# Fitting a minibinder to a Rhodospirillaceae phosphohydrolase

A binding site that mixes hydrophobic side chains with charged ones poses a chemical problem: a binder must cover the nonpolar surface without stranding polar groups away from water. The target here, a phosphohydrolase from Rhodospirillaceae, presents such a site across its strands, helices and loops. All structures and binding effects described here are computed rather than measured.

Target sequence: MNDYAPPPRPLIGVGAMVWKDGRFLLIRRGHAPRQGSWTLPGGRQELGESVEQAAVREILEETGVAIRVTDLLAVVDLIDGADAEPRFHYTVIDVEAEWLSGEAVAGDDADAVAWADPRHLDDYRLSRAMQRVVALGVEKRRNPRRSGALLSLDALAET

Starting binder sequence: MSAYDYIDRLPGVSEEVKEYIREMVEALKDDPEKLQNLEDGLEYMAENGEPTDESVPEFFVKLFY

Predicted starting complex, target first:
Amino acid sequence: MNDYAPPPRPLIGVGAMVWKDGRFLLIRRGHAPRQGSWTLPGGRQELGESVEQAAVREILEETGVAIRVTDLLAVVDLIDGADAEPRFHYTVIDVEAEWLSGEAVAGDDADAVAWADPRHLDDYRLSRAMQRVVALGVEKRRNPRRSGALLSLDALAET
Amino acid sequence: MSAYDYIDRLPGVSEEVKEYIREMVEALKDDPEKLQNLEDGLEYMAENGEPTDESVPEFFVKLFY
Repeated sequence: MNDYAPPPRPLIGVGAMVWKDGRFLLIRRGHAPRQGSWTLPGGRQELGESVEQAAVREILEETGVAIRVTDLLAVVDLIDGADAEPRFHYTVIDVEAEWLSGEAVAGDDADAVAWADPRHLDDYRLSRAMQRVVALGVEKRRNPRRSGALLSLDALAET
Repeated sequence: MSAYDYIDRLPGVSEEVKEYIREMVEALKDDPEKLQNLEDGLEYMAENGEPTDESVPEFFVKLFY
């Protein structure tokens, strides 16, 4: 008998756009897939955690930084085969946060950290989906009354 | 070595999940950059990891996001 069963529900990831002194935190992937690309720090939400708790835990684990979550930035659907029975369904909840303390140092999964200048983002070859989320975060920072966004992406179709 | 060769070398991953990964390779055949990223990730997982069926979804999040 095959032991695999599709997840009975979406899996949840949590990421954070962490601001310090007008710059925000990125990590560079230390391993494949996409080794050397930059992204927001984050990871899986664990059973029993709120979104805020997951963000705080993941950022601390990946970068050593303590944060205060301030708002929702985006909810991103990553789905394949959504027409009938998706085999991959991940929801990523990205939050906005402020740096509280700690020197950012790359954790086990990253080989670099950076406090990125929002005016020079071309230096950080972000995925297309991540570029969209980061752009929303930069705009929300400039206009704090702007609400977070919903993004729905077919993971296979994004180019 | 091809993506298919690395898929065959994921001993902790069931045949059902391996077949899903093969379908993803076919879906990306016309996108060389994403296919290369997928292949690199499969190589890393086969050579450095102890992948299970439960670790595969997080791999794809890293691939696409």

The 65-residue binder meets the target through helices 2, 3 and 4 and its terminal Y65. Each design is compared with the parent, the best design up to that point.

## Design 1

The edits are N to D at position 37 and V to F at position 61, and together they are predicted to enhance affinity. In helix 3, binder D37 keeps the contact with target R34 and adds a salt bridge to target R125. In helix 4, V61 touches target F88 and Y90, while the larger F61 also reaches L78 and V92. Either charge pairing or fuller hydrophobic packing could explain the gain. This design becomes the parent.

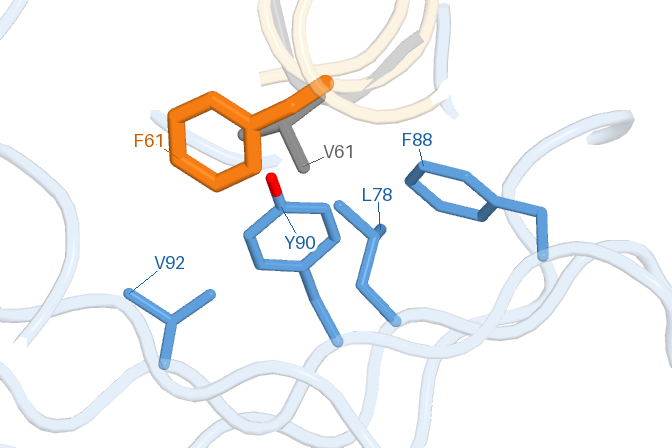
V to F at position 61 beside target L78, F88, Y90 and V92, with the old side chain gray, the new one orange and target residues blue. Dashes in these pictures mark polar contacts in a single prediction; the description keeps to bonds found in a majority of the models.

## Design 2

With M to V at position 24 and Y to F at position 44, predicted association is on par with the parent. In helix 2, the shorter V24 only grazes target L156, where methionine packs against it. In helix 3, F44 keeps its ring on target H31 but lacks the hydroxyl to hydrogen bond with it. That bond appears dispensable. The parent stays.

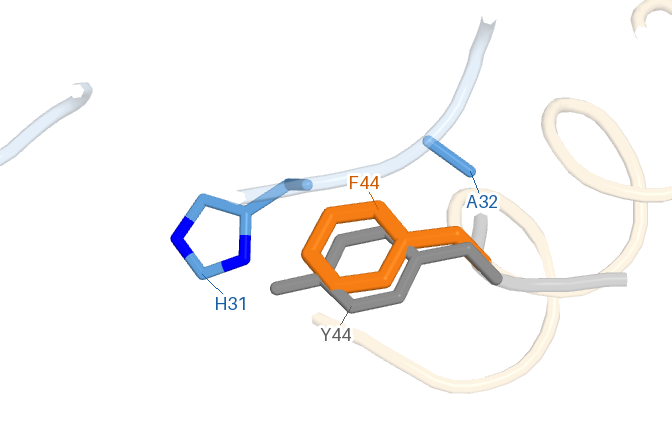
Y to F at position 44 beside target H31 and A32.

## Design 3

After V to I at position 17 and K to T at position 34, modelled binding remains comparable. In helix 2, binder I17 reaches target Y4, whereas valine has no stable partner. In helix 3, threonine rests on target T159 just as lysine does, suggesting that this contact needs no charge. Neither edit is kept.

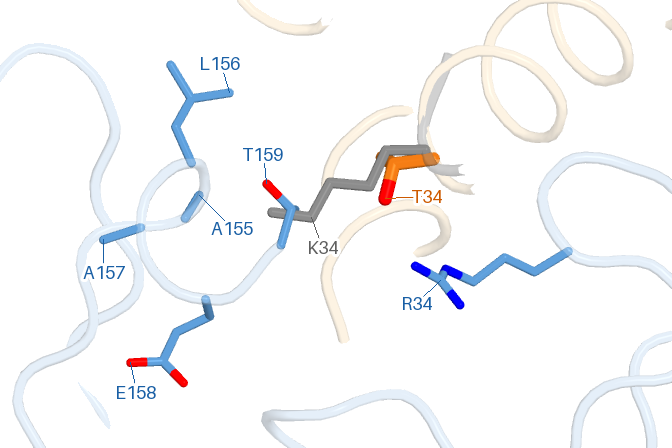
K to T at position 34 near target R34 and residues A155 to T159.

## Design 4

Incorporating V to E at position 17 and A to M at position 27 is expected to reduce affinity. Binder E17 merely brushes target Y4, and M27, in helix 2, contacts target L156 as alanine already does. A carboxylate with no partner may be costly, but the contacts do not clearly explain the decline. The parent stays.

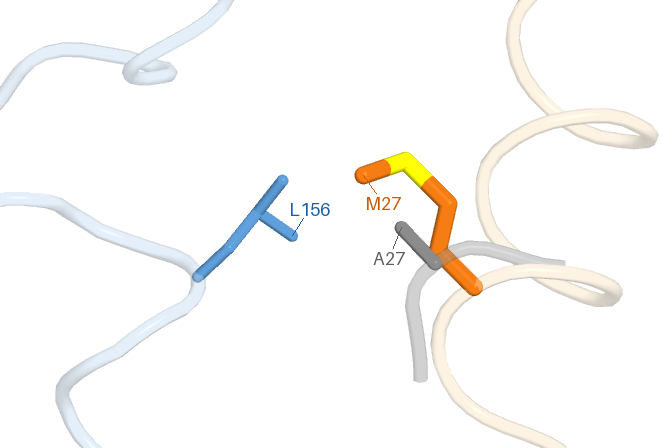
A to M at position 27 beside target L156.

## Design 5

For E to A at position 16, K to R at position 62 and F to Q at position 64, the prediction is impaired binding. In helix 4, binder Q64 hydrogen bonds to target S127 and T159 but gives up the phenyl ring's packing on F88 and L156. Binder R62 brings its positive charge close to target R29, while A16 gains contacts with target N2 and D3. Lost packing and repulsion plausibly outweigh the new bonds, and the edits are dropped.

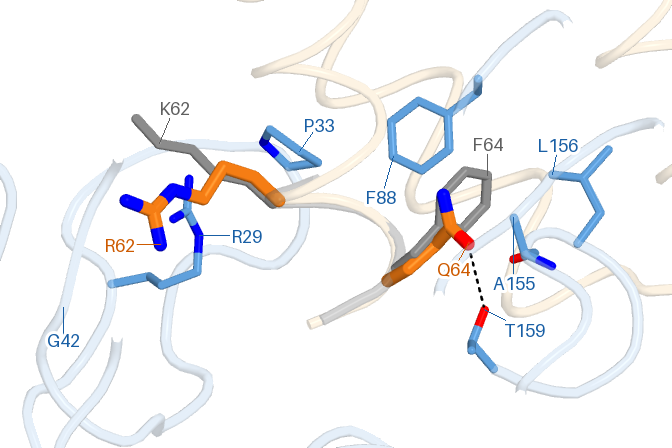
F to Q at position 64 and K to R at position 62 among target R29, P33, F88, L156 and T159.

## Design 6

The edits V to A at position 17, K to L at position 34 and F to V at position 61 have a detrimental predicted effect. Restoring binder V61 forfeits target L78 and V92. Binder A17 touches target Y4, and L34 leaves target T159. Binder D37 is still present, so the result hints that the ring matters in design 1, although the accompanying edits prevent a clean test. The parent stays.

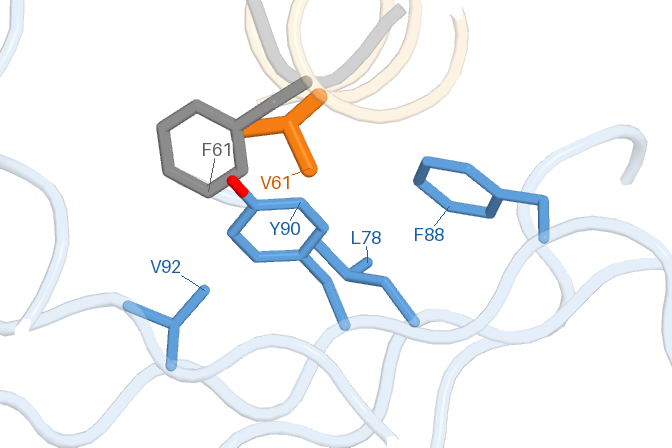
F to V at position 61 beside target L78, F88, Y90 and V92.

## Design 7

Together, E to L at position 16, E to L at position 23 and L to A at position 63 are predicted to be strongly affinity-reducing. The complex cannot be placed reliably, so the new contacts are unknown. In the parent, binder E23 pairs with target R87, L63 packs against target P33, and E16 has no lasting partner. No single edit can be blamed, and none is kept.

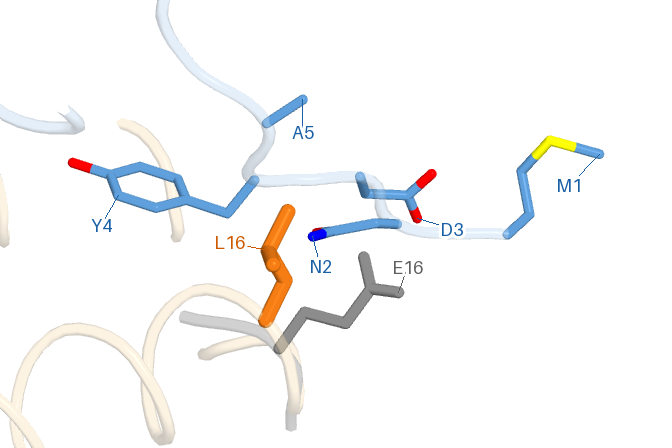
E to L at position 16, overlaid on the earlier design's pose near target residues M1 to A5.

## Design 8

With V to D at position 17 and K to I at position 34, association is predicted to be heavily disfavored. Binder D17 gains a salt bridge to target R87, and I34 retains target T159, but binder F64 loses target L156. These shifts hardly explain so large a decline. Both new residues are poor to middling helix formers, so a cost within the binder is possible. The parent stays.

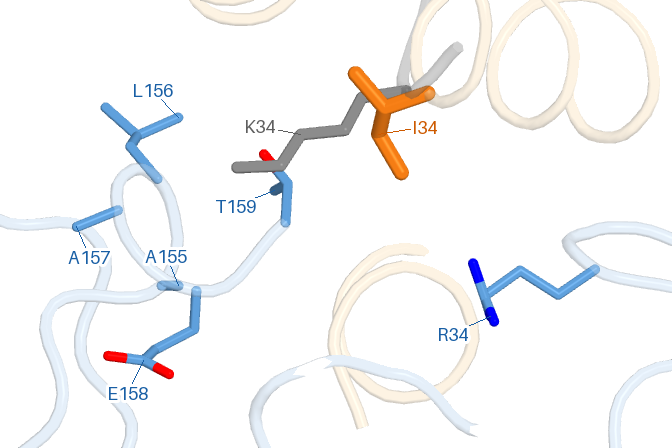
K to I at position 34 near target R34 and residues A155 to T159.

## Design 9

After V to A at position 17, L to F at position 28 and F to S at position 61, modelled binding deteriorates. Small, polar S61 keeps only target Y90 from the ring's hydrophobic patch. In helix 2, binder F28 loses the leucine's contact with target L156, and A17 finds no regular partner. Thinner packing at both patches is a likely cause. The edits are discarded.

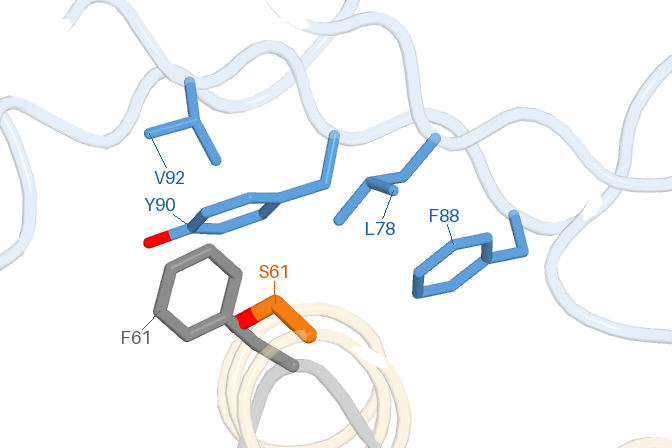
F to S at position 61 beside target L78, F88, Y90 and V92.

## Design 10

Introducing Y to H at position 44, P to K at position 57 and F to Y at position 61 is expected to lower affinity. Binder Y61 remains aromatic but loses target L78, perhaps because a hydroxyl suits this nonpolar patch poorly. Binder H44 touches target H31 without the hydrogen bond, and K57, in helix 4, keeps target L11. Binder L28 and F64 also lose target L156, so the cause may be distributed. The parent stays.

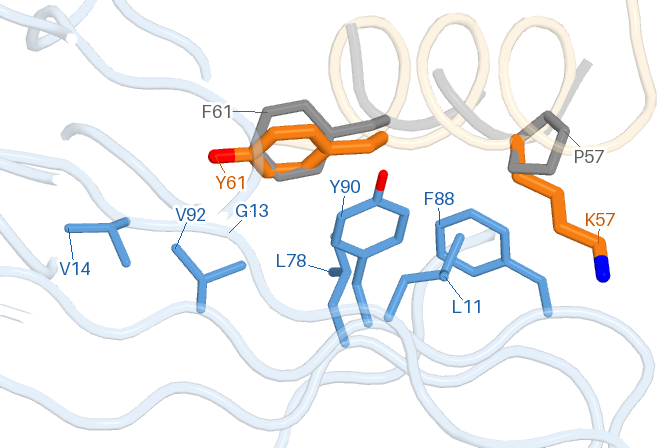
F to Y at position 61 and P to K at position 57 near target L11, L78, F88, Y90 and V92.

## Design 11

For L to I at position 28, K to L at position 34 and P to Q at position 57, the prediction is essentially unaltered binding. Binder Q57 keeps target L11 and adds a hydrogen bond to the backbone of target R87. Binder I28 draws back from target L156, while L34 maintains target T159. Small gains and losses may cancel, and the parent is retained.

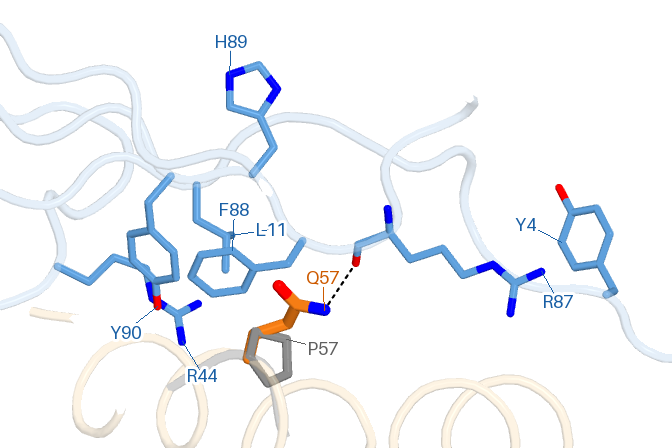
P to Q at position 57 near target L11, R87, F88 and Y90.

## Design 12

The edits F to L at position 61, F to T at position 64 and Y to L at position 65 have a severely detrimental predicted effect. Binder L61 retains only target Y90, and T64 abandons target F88 and L156. Binder L65 still packs on target L78, V92 and M130 but loses A129 and the tyrosine's hydrogen bond to D94. New backbone hydrogen bonds apparently cannot replace the aromatic rings. The parent stays.

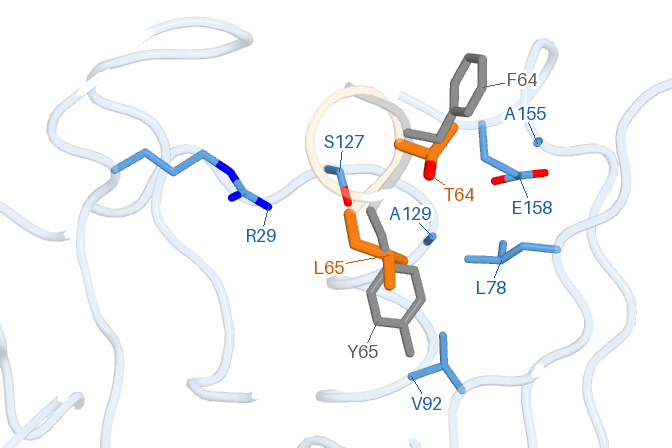
Y to L at position 65 and F to T at position 64 among target R29, L78, V92, S127, A129 and A155.

## Design 13

The pair Y to Q at position 20 and E to G at position 23 is predicted to be affinity-neutral. These helix 2 edits remove the hydrogen bond to target D80 and the salt bridge to target R87, leaving only glancing contact with R87. Those bonds seem to contribute little, perhaps because water competes for them. Losing this salt bridge is therefore unlikely to explain design 7 alone. The parent stays.

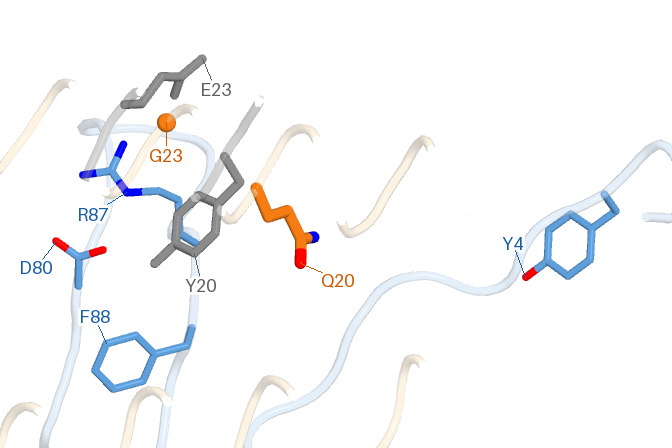
Y to Q at position 20 and E to G at position 23 near target Y4, D80, R87 and F88.

## Design 14

With E to P at position 16, A to R at position 27 and K to L at position 34, predicted association roughly matches the parent. Binder P16 gains contacts with target N2, D3 and Y4, and L34 keeps target T159. Binder R27 preserves the packing on target L156 and pairs with target D80, but also approaches the positive target R87. Repulsion may offset attraction. The edits are not carried forward.

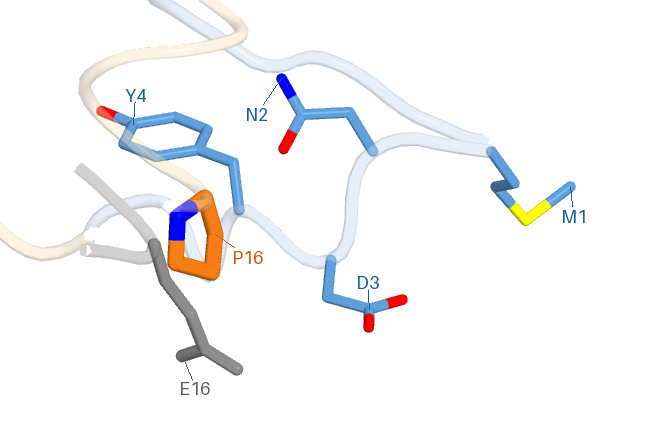
E to P at position 16 beside target M1, N2, D3 and Y4.

## Design 15

After M to L at position 24, A to R at position 27 and F to L at position 60, modelled binding improves. Binder L24 keeps target L156, and L60, in helix 4, keeps target F88. Binder R27 again touches target L156 and bridges to D80, now without crowding R87. Binder Y20 also gains target F88, and F64 adds a backbone hydrogen bond to target T159. Since arginine brings no net gain in design 14, its surroundings or the leucines probably matter. This design becomes the parent.

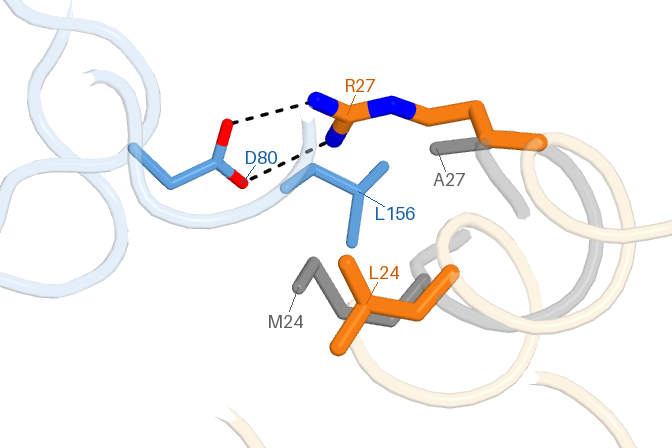
M to L at position 24 and A to R at position 27 beside target D80 and L156.

## Design 16

Incorporating F to K at position 61, F to W at position 64 and Y to F at position 65 is expected to reduce affinity sharply. Binder K61 loses target L78 and places a charge against a hydrophobic patch. Binder W64 preserves the packing but loses the backbone bond to target T159. Binder F65 adds target V76 and V133, yet cannot hydrogen bond to D94, and binder D37 loses its salt bridge to target R125. Unpaired charges plausibly contribute, though no edit is isolated. The parent stays.

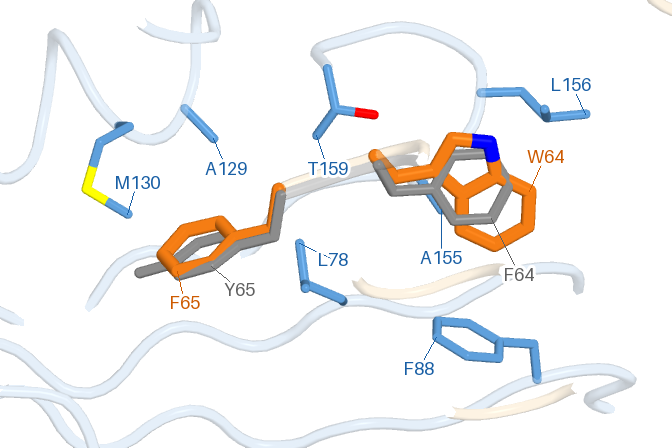
Y to F at position 65 and F to W at position 64 among target L78, F88, A129, M130, L156 and T159.

## What the target wants

Design 15 is the best overall, with a confidently modelled interface and far better predicted binding than the start. It carries L24, R27, D37, L60 and F61.

Final binder sequence: MSAYDYIDRLPGVSEEVKEYIRELVERLKDDPEKLQDLEDGLEYMAENGEPTDESVPEFLFKLFY

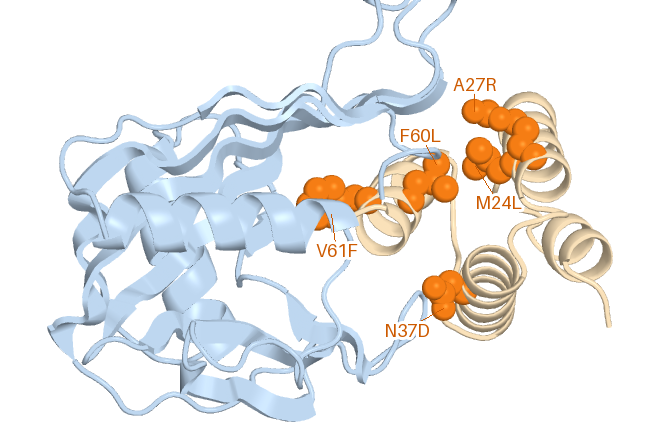
The final complex, with the target pale blue, the binder pale orange and side chains that differ from the start as orange spheres.

The predictions favor an aromatic cluster at the binder's C terminus. Binder F61 covers target L78, Y90 and V92, F64 packs against target F88 and L156, and Y65 combines hydrophobic packing with a hydrogen bond to target D94. Every design that replaces one of these residues fares worse, although always alongside other edits.

Around this core, the predictions favor binder leucines at 24 and 28 against target L156 and at 60 against target F88, with binder D37 facing target R125 and R27 facing target D80. The polar bonds from binder positions 20, 23 and 44 appear less important, and extra contacts with the target's N terminus bring no clear benefit.

The predictions argue against small, polar or charged residues at binder position 61, against losing the ring at 64 or the tyrosine at 65, and, more tentatively, against acidic residues at 17 and arginine at 62. At this site, they favor keeping the hydrophobic surface covered over trading that cover for new hydrogen bonds.